# Side-chain swaps in a minibinder against a bacterial M15A peptidase domain

The site on this bacterial Peptidase M15A C-terminal domain-containing protein poses a mixed chemical problem. Much of it is loop, and it presents arginines, an aspartate, aromatic rings and glycine backbone close together. A binder has to accommodate those charges and compensate for the water it strips from polar groups. Ours is a helical minibinder of 63 residues. All structures and binding outcomes here are computed predictions, not measurements.

Target sequence: MGDLSPHFSRSEFVCKHCGMGAPVDRRLVDVLERIRAITGKPLVIVSGSRCIPHNRAVGGVPNSRHVAGQAADIAAERATGAQARAAGATGVGLKGPWAVHVDVRRTSPATWRY

Starting binder: MDFKKMVDDVFKENPGADGEDTRPIVKKLAKENGLSKKEKKELFKAHKEKAKEVDEKLAKEEQ

A model of the two together, with the target as the first chain:
Amino acid sequence: MGDLSPHFSRSEFVCKHCGMGAPVDRRLVDVLERIRAITGKPLVIVSGSRCIPHNRAVGGVPNSRHVAGQAADIAAERATGAQARAAGATGVGLKGPWAVHVDVRRTSPATWRY
Amino acid sequence: MDFKKMVDDVFKENPGADGEDTRPIVKKLAKENGLSKKEKKELFKAHKEKAKEVDEKLAKEEQ
């Protein structure tokens, strides 16, 4: 039992370089829980929230969804793009067939390939 | 090399993607093409300009 949801805790999303970051958007947590339910597999959060200095250092845009707590990068080979979209992710970045970026954007849904 | 065309093609190949989505794709292109520091600056400038246009259009659709 995590402190955000049954399978996710705040500690999985904090900025790796400073231990801080924006609060995680509930909608993102709900999407991640649904992905886990669909696939039956644990997800690995590679990059969650980013503080402003870290976002700048990695070349992120000033209004990045990672700074807003609305995006997570996840390890490949856990969920397909179709599974992420079915779970309610509205932004999905693919590496091959795998969702490696998910977000909860309010603009039109998009899927792209790295 | 036509950097504006390279950027246009990235957005064409990824319909609906915005500036944040495409920035790592453009960085990868710069690396793969062995661009000089000057060439990278031109490519990233072209991306920033196109991304602003795309981001504004998508924001209007949200309204």

In the starting model, the binder docks through helix 2, the loop before it and the end of helix 3. Each round makes one or more swaps in the reference, meaning the best design so far, and is judged against it.

Round 1. We begin with E20M/K37D. The binder's Glu20, in helix 2, lies against target Val61 and Ser64, hydrogen-bonds to Ser64 and the Arg65 backbone, and forms a salt bridge with Arg65. Binder Lys37, in helix 3, has no lasting contact. The predicted call is reduced binding. The variant cannot be placed reliably. Losing the glutamate's polar contacts is a plausible cause, though the charge reversal at 37 may contribute.

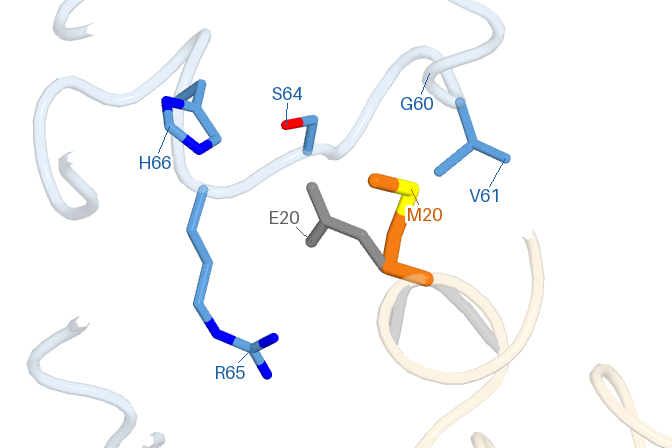
E20M beside target Val61, Ser64 and Arg65, with the old side chain gray, the new one orange and target residues blue. The close-ups each come from a single predicted structure, whose polar contacts are dashed; a bond that most other predictions lack is treated as absent in the text.

Round 2. E62H changes a glutamate at the end of helix 3 that rests against target Arg106 and Thr107. This swap strengthens predicted binding and becomes the reference. His62 touches only Thr107, so the contacts do not explain the gain.

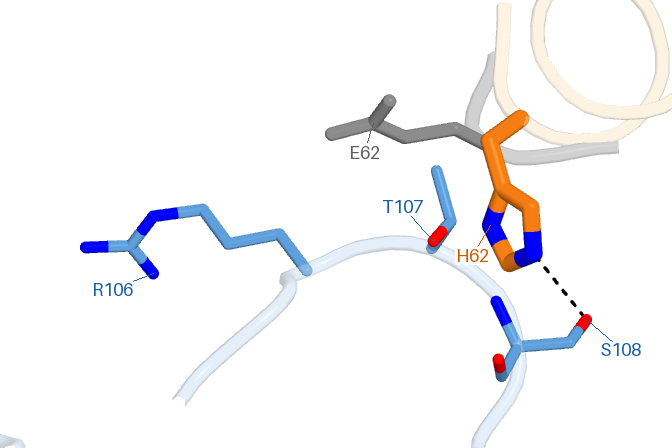
E62H with target Arg106, Thr107 and Ser108.

Round 3. P15D/D21T alters a loop proline that grazes target Thr111 and a helix 2 aspartate that pairs with target Arg65 and Arg105, lies against Trp112 and sits near the like-charged Asp103. Introduced together, the swaps give a modelled affinity that is severely compromised. No dependable binding mode emerges. Lost arginine pairing could be responsible, as could a loop loosened by removing its proline.

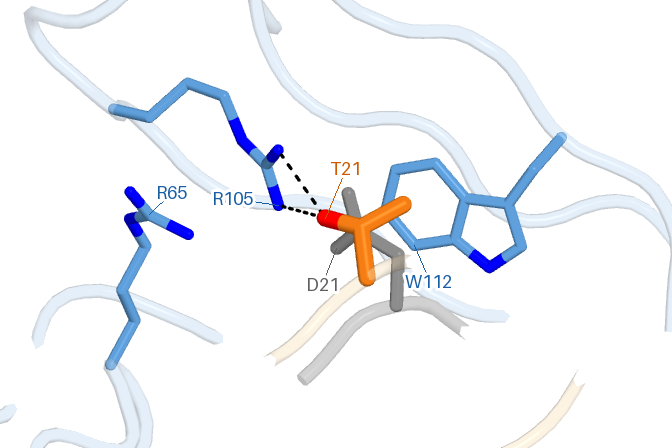
D21T with target Arg65, Arg105 and Trp112.

Round 4. H62N replaces the histidine lying against target Thr107. Compared with the reference, it is predicted to enhance affinity, and it is carried forward. The smaller Asn62 touches the same threonine, leaving no evident structural reason for the improvement.

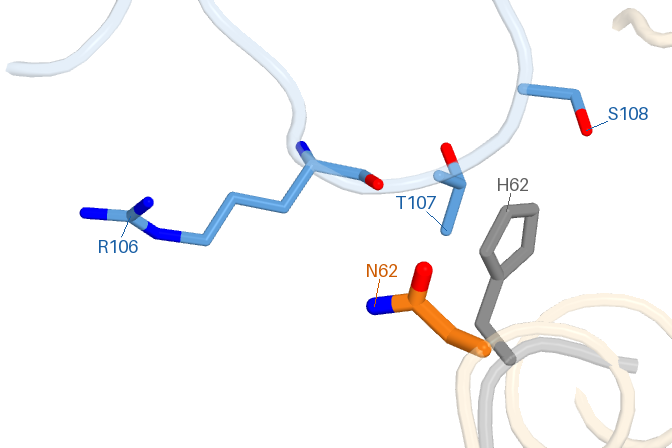
H62N with target Arg106, Thr107 and Ser108.

Round 5. Next is P24Y, at a helix 2 proline that sits against target Tyr114. The prediction is much weaker binding. Tyr24 keeps that contact and hydrogen-bonds to target Arg50, while binder Lys27 gains a hydrogen bond to the backbone of target Val58. Binder Asp21, however, loses a backbone hydrogen bond to target Trp112 that is present in the reference. The bulky ring may shift how the helix sits, at a cost the added bonds do not repay.

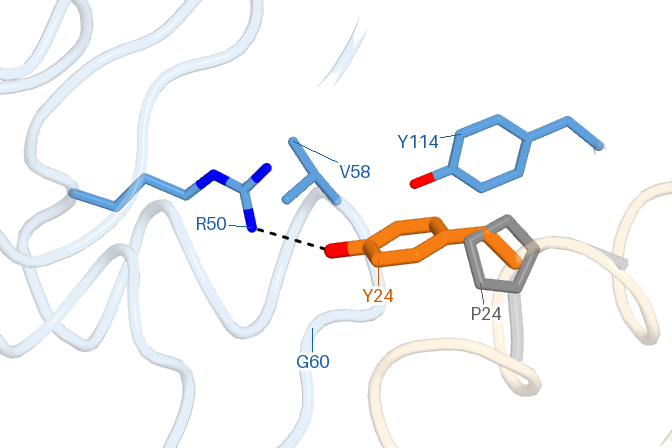
P24Y with target Arg50, Val58, Gly60 and Tyr114.

Round 6. D21M puts a flexible, nonpolar chain in place of the aspartate that bridges target Arg65 and Arg105 and contacts Trp112. In the model, this greatly weakens binding. The binder finds no convincing placement. With only one residue changed, the result points to Asp21 itself, probably because methionine offers the arginines no countercharge.

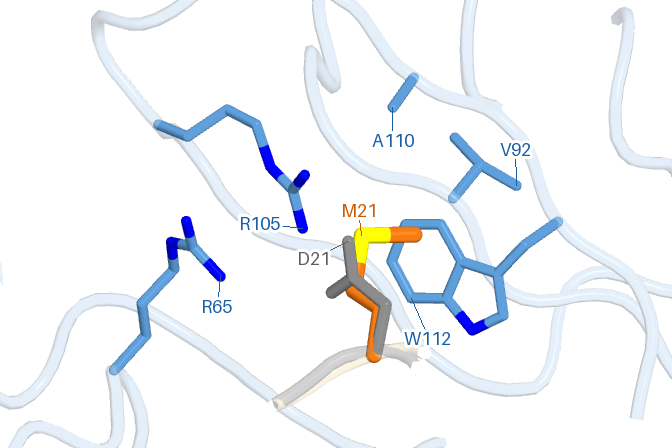
D21M laid onto the earlier design's pose, with target Arg65, Arg105 and Trp112.

Round 7. D18E lengthens the loop aspartate that forms a salt bridge with target Arg65. The swap gives a predicted affinity that is lower. Glu18 keeps the bridge and adds a hydrogen bond to target Thr107, but binder Glu20 and Asp21 both lose their bridges to Arg65, and Asp21 loses its backbone bond to target Trp112. Because these acids share one arginine, an extra methylene on one of them seems to disturb the geometry for the others.

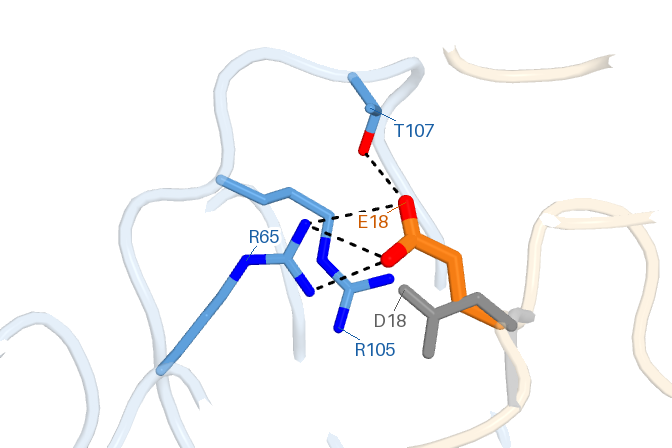
D18E with target Arg65, Arg105 and Thr107.

Round 8. E20D shortens the glutamate that reaches target Val61, Ser64 and Arg65, while keeping its charge. Against the reference, it is predicted to reduce affinity sharply. Asp20 retains only the Val61 contact, and binder Asp21 also loses its bridge to Arg65. Charge alone appears insufficient here: the carboxylate has to extend far enough to meet its partners.

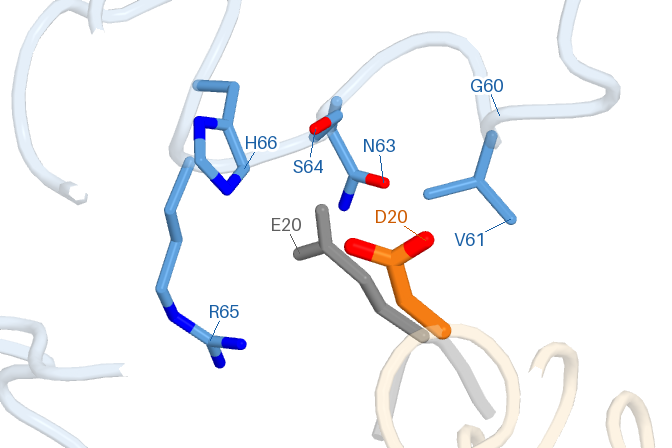
E20D with target Val61, Asn63, Ser64 and Arg65.

Round 9. Now take D21H, which puts an imidazole where the aspartate meets target Arg65, Arg105 and Trp112. The computed call is a large loss of binding. There is no trustworthy pose to inspect. Histidine can hydrogen-bond, but it is bulkier and mostly neutral, so it is probably a poor substitute for an anion between arginines.

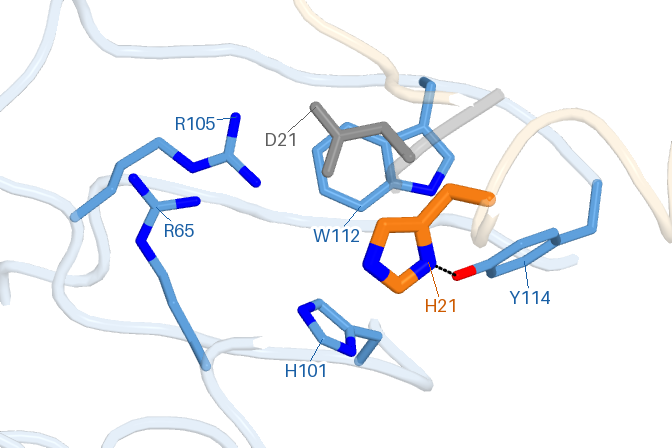
D21H with target Arg65, His101, Arg105, Trp112 and Tyr114.

Round 10. E20Q turns the carboxylate that engages target Ser64 and Arg65 into an amide of similar reach. This swap greatly weakens predicted binding. Gln20 lies against target Val61, Ser64 and Arg65 and hydrogen-bonds to the backbones of Asn63 and Arg65, but the salt bridge and the Ser64 hydrogen bond are gone. Read alongside E20D, this suggests that the position needs length and negative charge together.

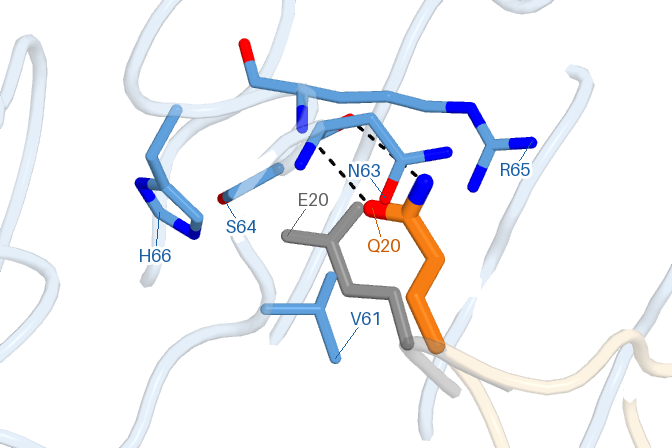
E20Q with target Val61, Asn63, Ser64 and Arg65.

Round 11. D21L exchanges the aspartate beside target Arg65, Arg105 and Trp112 for a similarly branched hydrocarbon. The resulting affinity is expected to be far poorer. The model settles on no clear arrangement. Leucine roughly mimics the shape and removes any repulsion from target Asp103, but apparently neither makes up for the missing salt bridges.

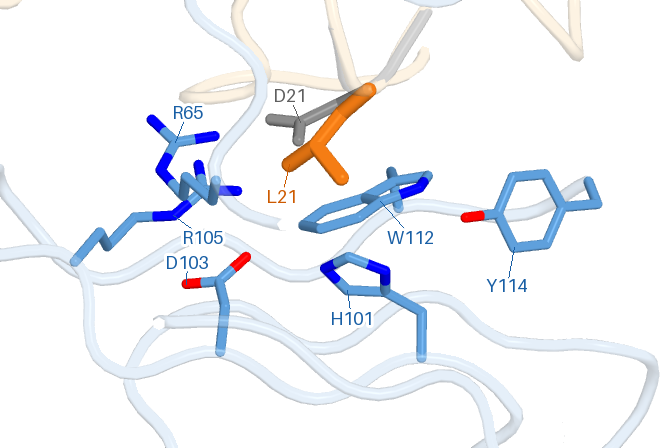
D21L laid onto the earlier design's pose, with target Arg65, Asp103, Arg105 and Trp112.

Round 12. D18H/D21Q replaces aspartates that both pair with target Arg65, with Asp21 also engaging target Arg105 and Trp112. Relative to the reference, the pair is predicted to reduce affinity heavily. Docking is too uncertain to assign contacts. The swaps cannot be separated, but both withdraw negative charge from the same arginine, which is a likely explanation.

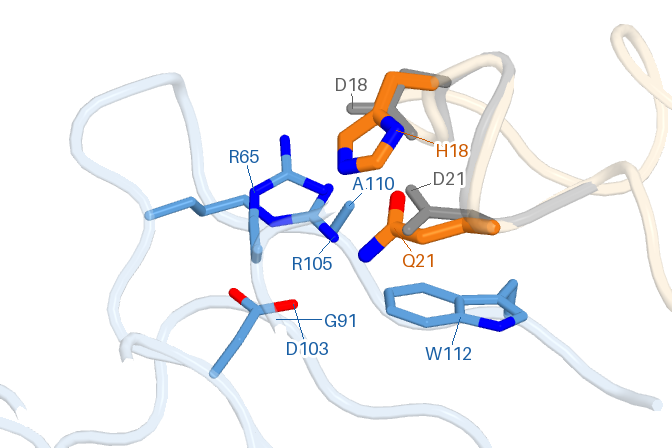
D18H/D21Q laid onto the earlier design's pose, with target Arg65, Asp103, Arg105 and Trp112.

Round 13. Consider N14L, at a loop asparagine that rests on target Trp112 and hydrogen-bonds to the Arg113 backbone. The prediction is greatly reduced binding. No well-defined complex results. Leucine could in principle lie against the indole, but its side chain cannot hydrogen-bond, so the amide may be what holds this loop against the target's strand.

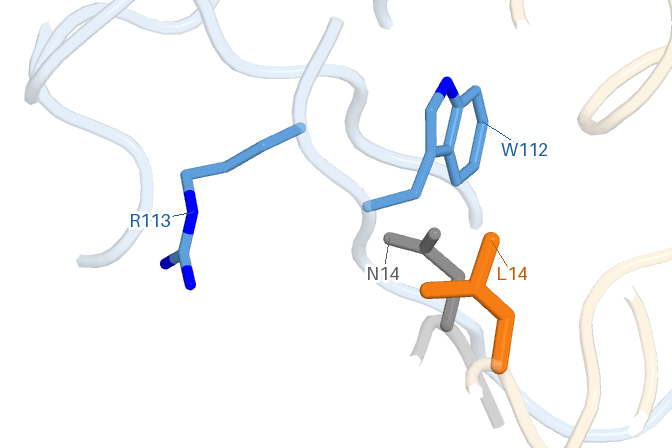
N14L with target Trp112 and Arg113.

Round 14. D18I/L58F changes the loop aspartate paired with target Arg65 and a helix 3 leucine with no persistent target contact. Together they weaken modelled binding by a wide margin. The binder's position is unresolved. Isoleucine cannot form the salt bridge, which may be reason enough, although the larger ring at 58 could also interfere.

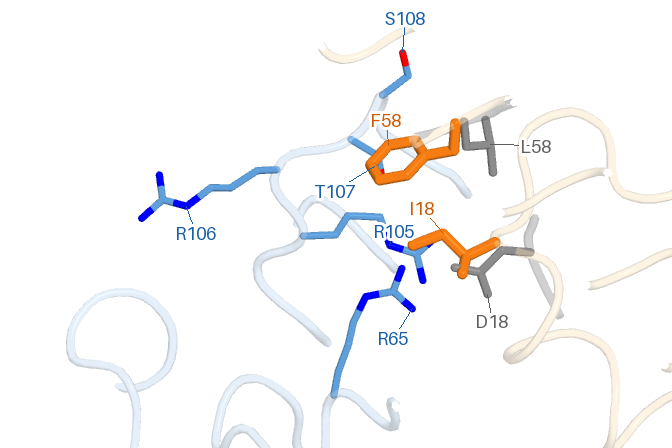
D18I/L58F laid onto the earlier design's pose, with target Arg65, Arg105, Arg106 and Thr107.

Round 15. E20Y places an aromatic ring where glutamate contacts target Val61, Ser64 and Arg65. Introduced into the binder, it gives a computed affinity that is badly compromised. No reliable contacts can be read. Tyrosine has reach and a hydroxyl but is bulky and uncharged, consistent with a need for a precisely placed carboxylate.

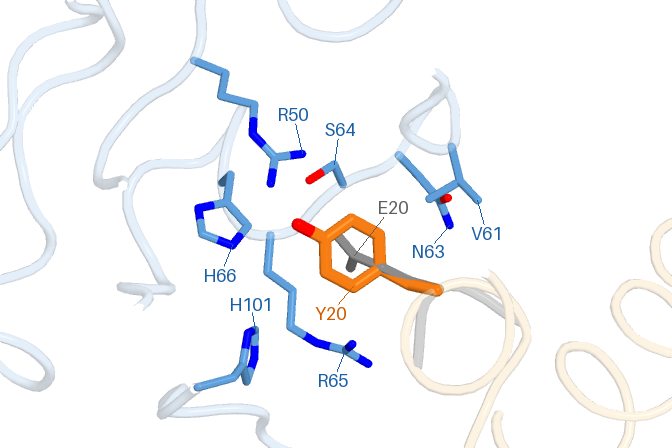
E20Y laid onto the earlier design's pose, with target Arg50, Val61, Ser64 and Arg65.

Round 16. F11Y/N62H adds a hydroxyl to a helix 1 phenylalanine with no stable target contact and replaces the asparagine touching target Thr107. Compared with the reference, the pair is predicted to enhance affinity, and both swaps are kept. His62 now lies against target Arg106 and Thr107 and hydrogen-bonds to the Arg106 backbone. Tyr11 makes no steady contact, and binder Asp21 loses its backbone bond to target Trp112, so that bond looks dispensable. Since asparagine outperformed histidine in round 4, when Phe11 was present, Tyr11 probably helps indirectly, though the contacts do not show how.

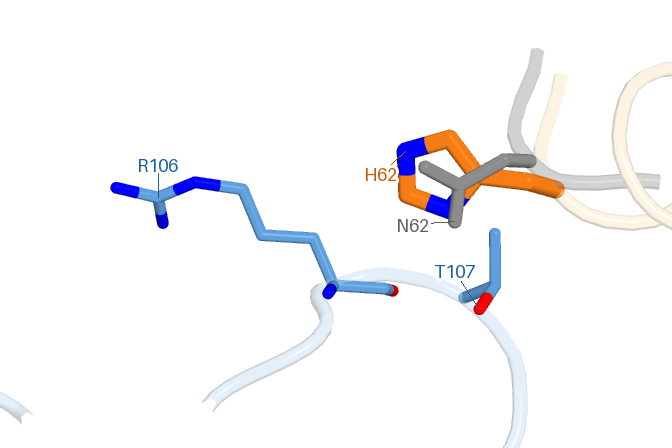
N62H with target Arg106 and Thr107.

Round 17. We turn to L58N, at the helix 3 leucine that now just brushes target Thr107. The predicted call is much weaker binding. Asn58 lies against target Ala110 and makes a backbone-to-backbone hydrogen bond with Thr111, but the binder has adopted a different pose. Leucine favors helices more than asparagine does, so it may help maintain the shape that supports the earlier docking.

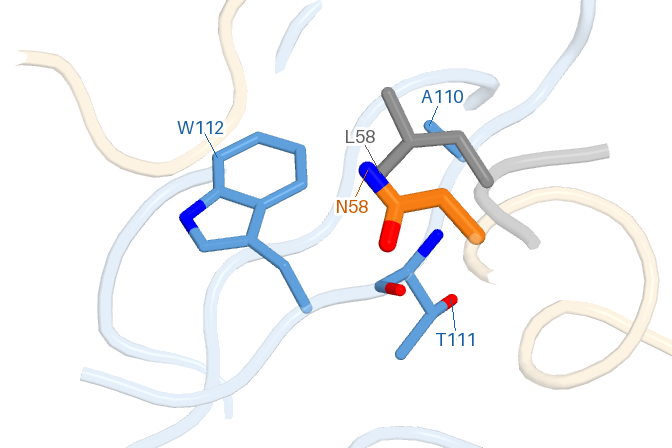
L58N with the old binder laid onto the new pose, beside target Ala110, Thr111 and Trp112.

The best design overall comes from round 16 and differs from the start by F11Y/E62H. It is predicted to bind far better than the starting binder, and its interface is modelled with confidence.

Final binder: MDFKKMVDDVYKENPGADGEDTRPIVKKLAKENGLSKKEKKELFKAHKEKAKEVDEKLAKEHQ

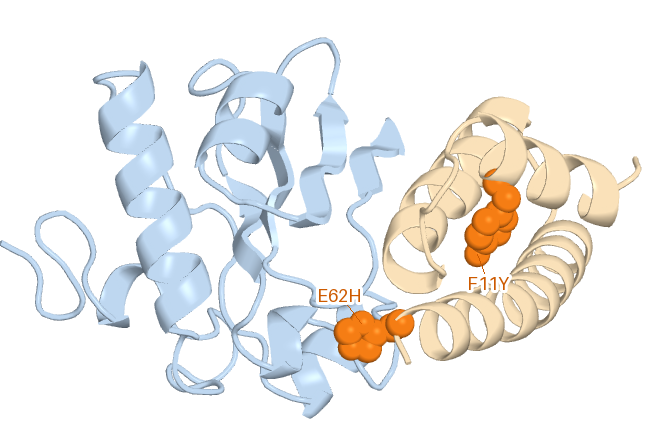
The whole final complex, with the target pale blue, the binder pale orange and the side chains changed by F11Y/E62H as orange spheres.

What the predictions favor against this target is, above all, a precisely spaced acidic cluster around its Arg65. The binder does best with a short aspartate at 18, a glutamate at 20 that also reaches target Ser64, and an aspartate at 21 that also pairs with target Arg105. Beside them, the models favor an amide at 14 to meet the target's Arg113 backbone and a compact proline at 24 against target Tyr114. Binder Arg23 and Ile25 contact target Gly59 and Tyr114 respectively, but neither was varied.

The predicted gains lie outside this core, with histidine at 62 against the target's Arg106 and Thr107, combined with tyrosine at 11 and with leucine retained at 58. The predictions argue against neutralizing the acids, altering their reach, putting a bulky ring at 24 or replacing the amide at 14 with a hydrocarbon. They also caution against valuing a new hydrogen bond before checking which existing contacts it costs.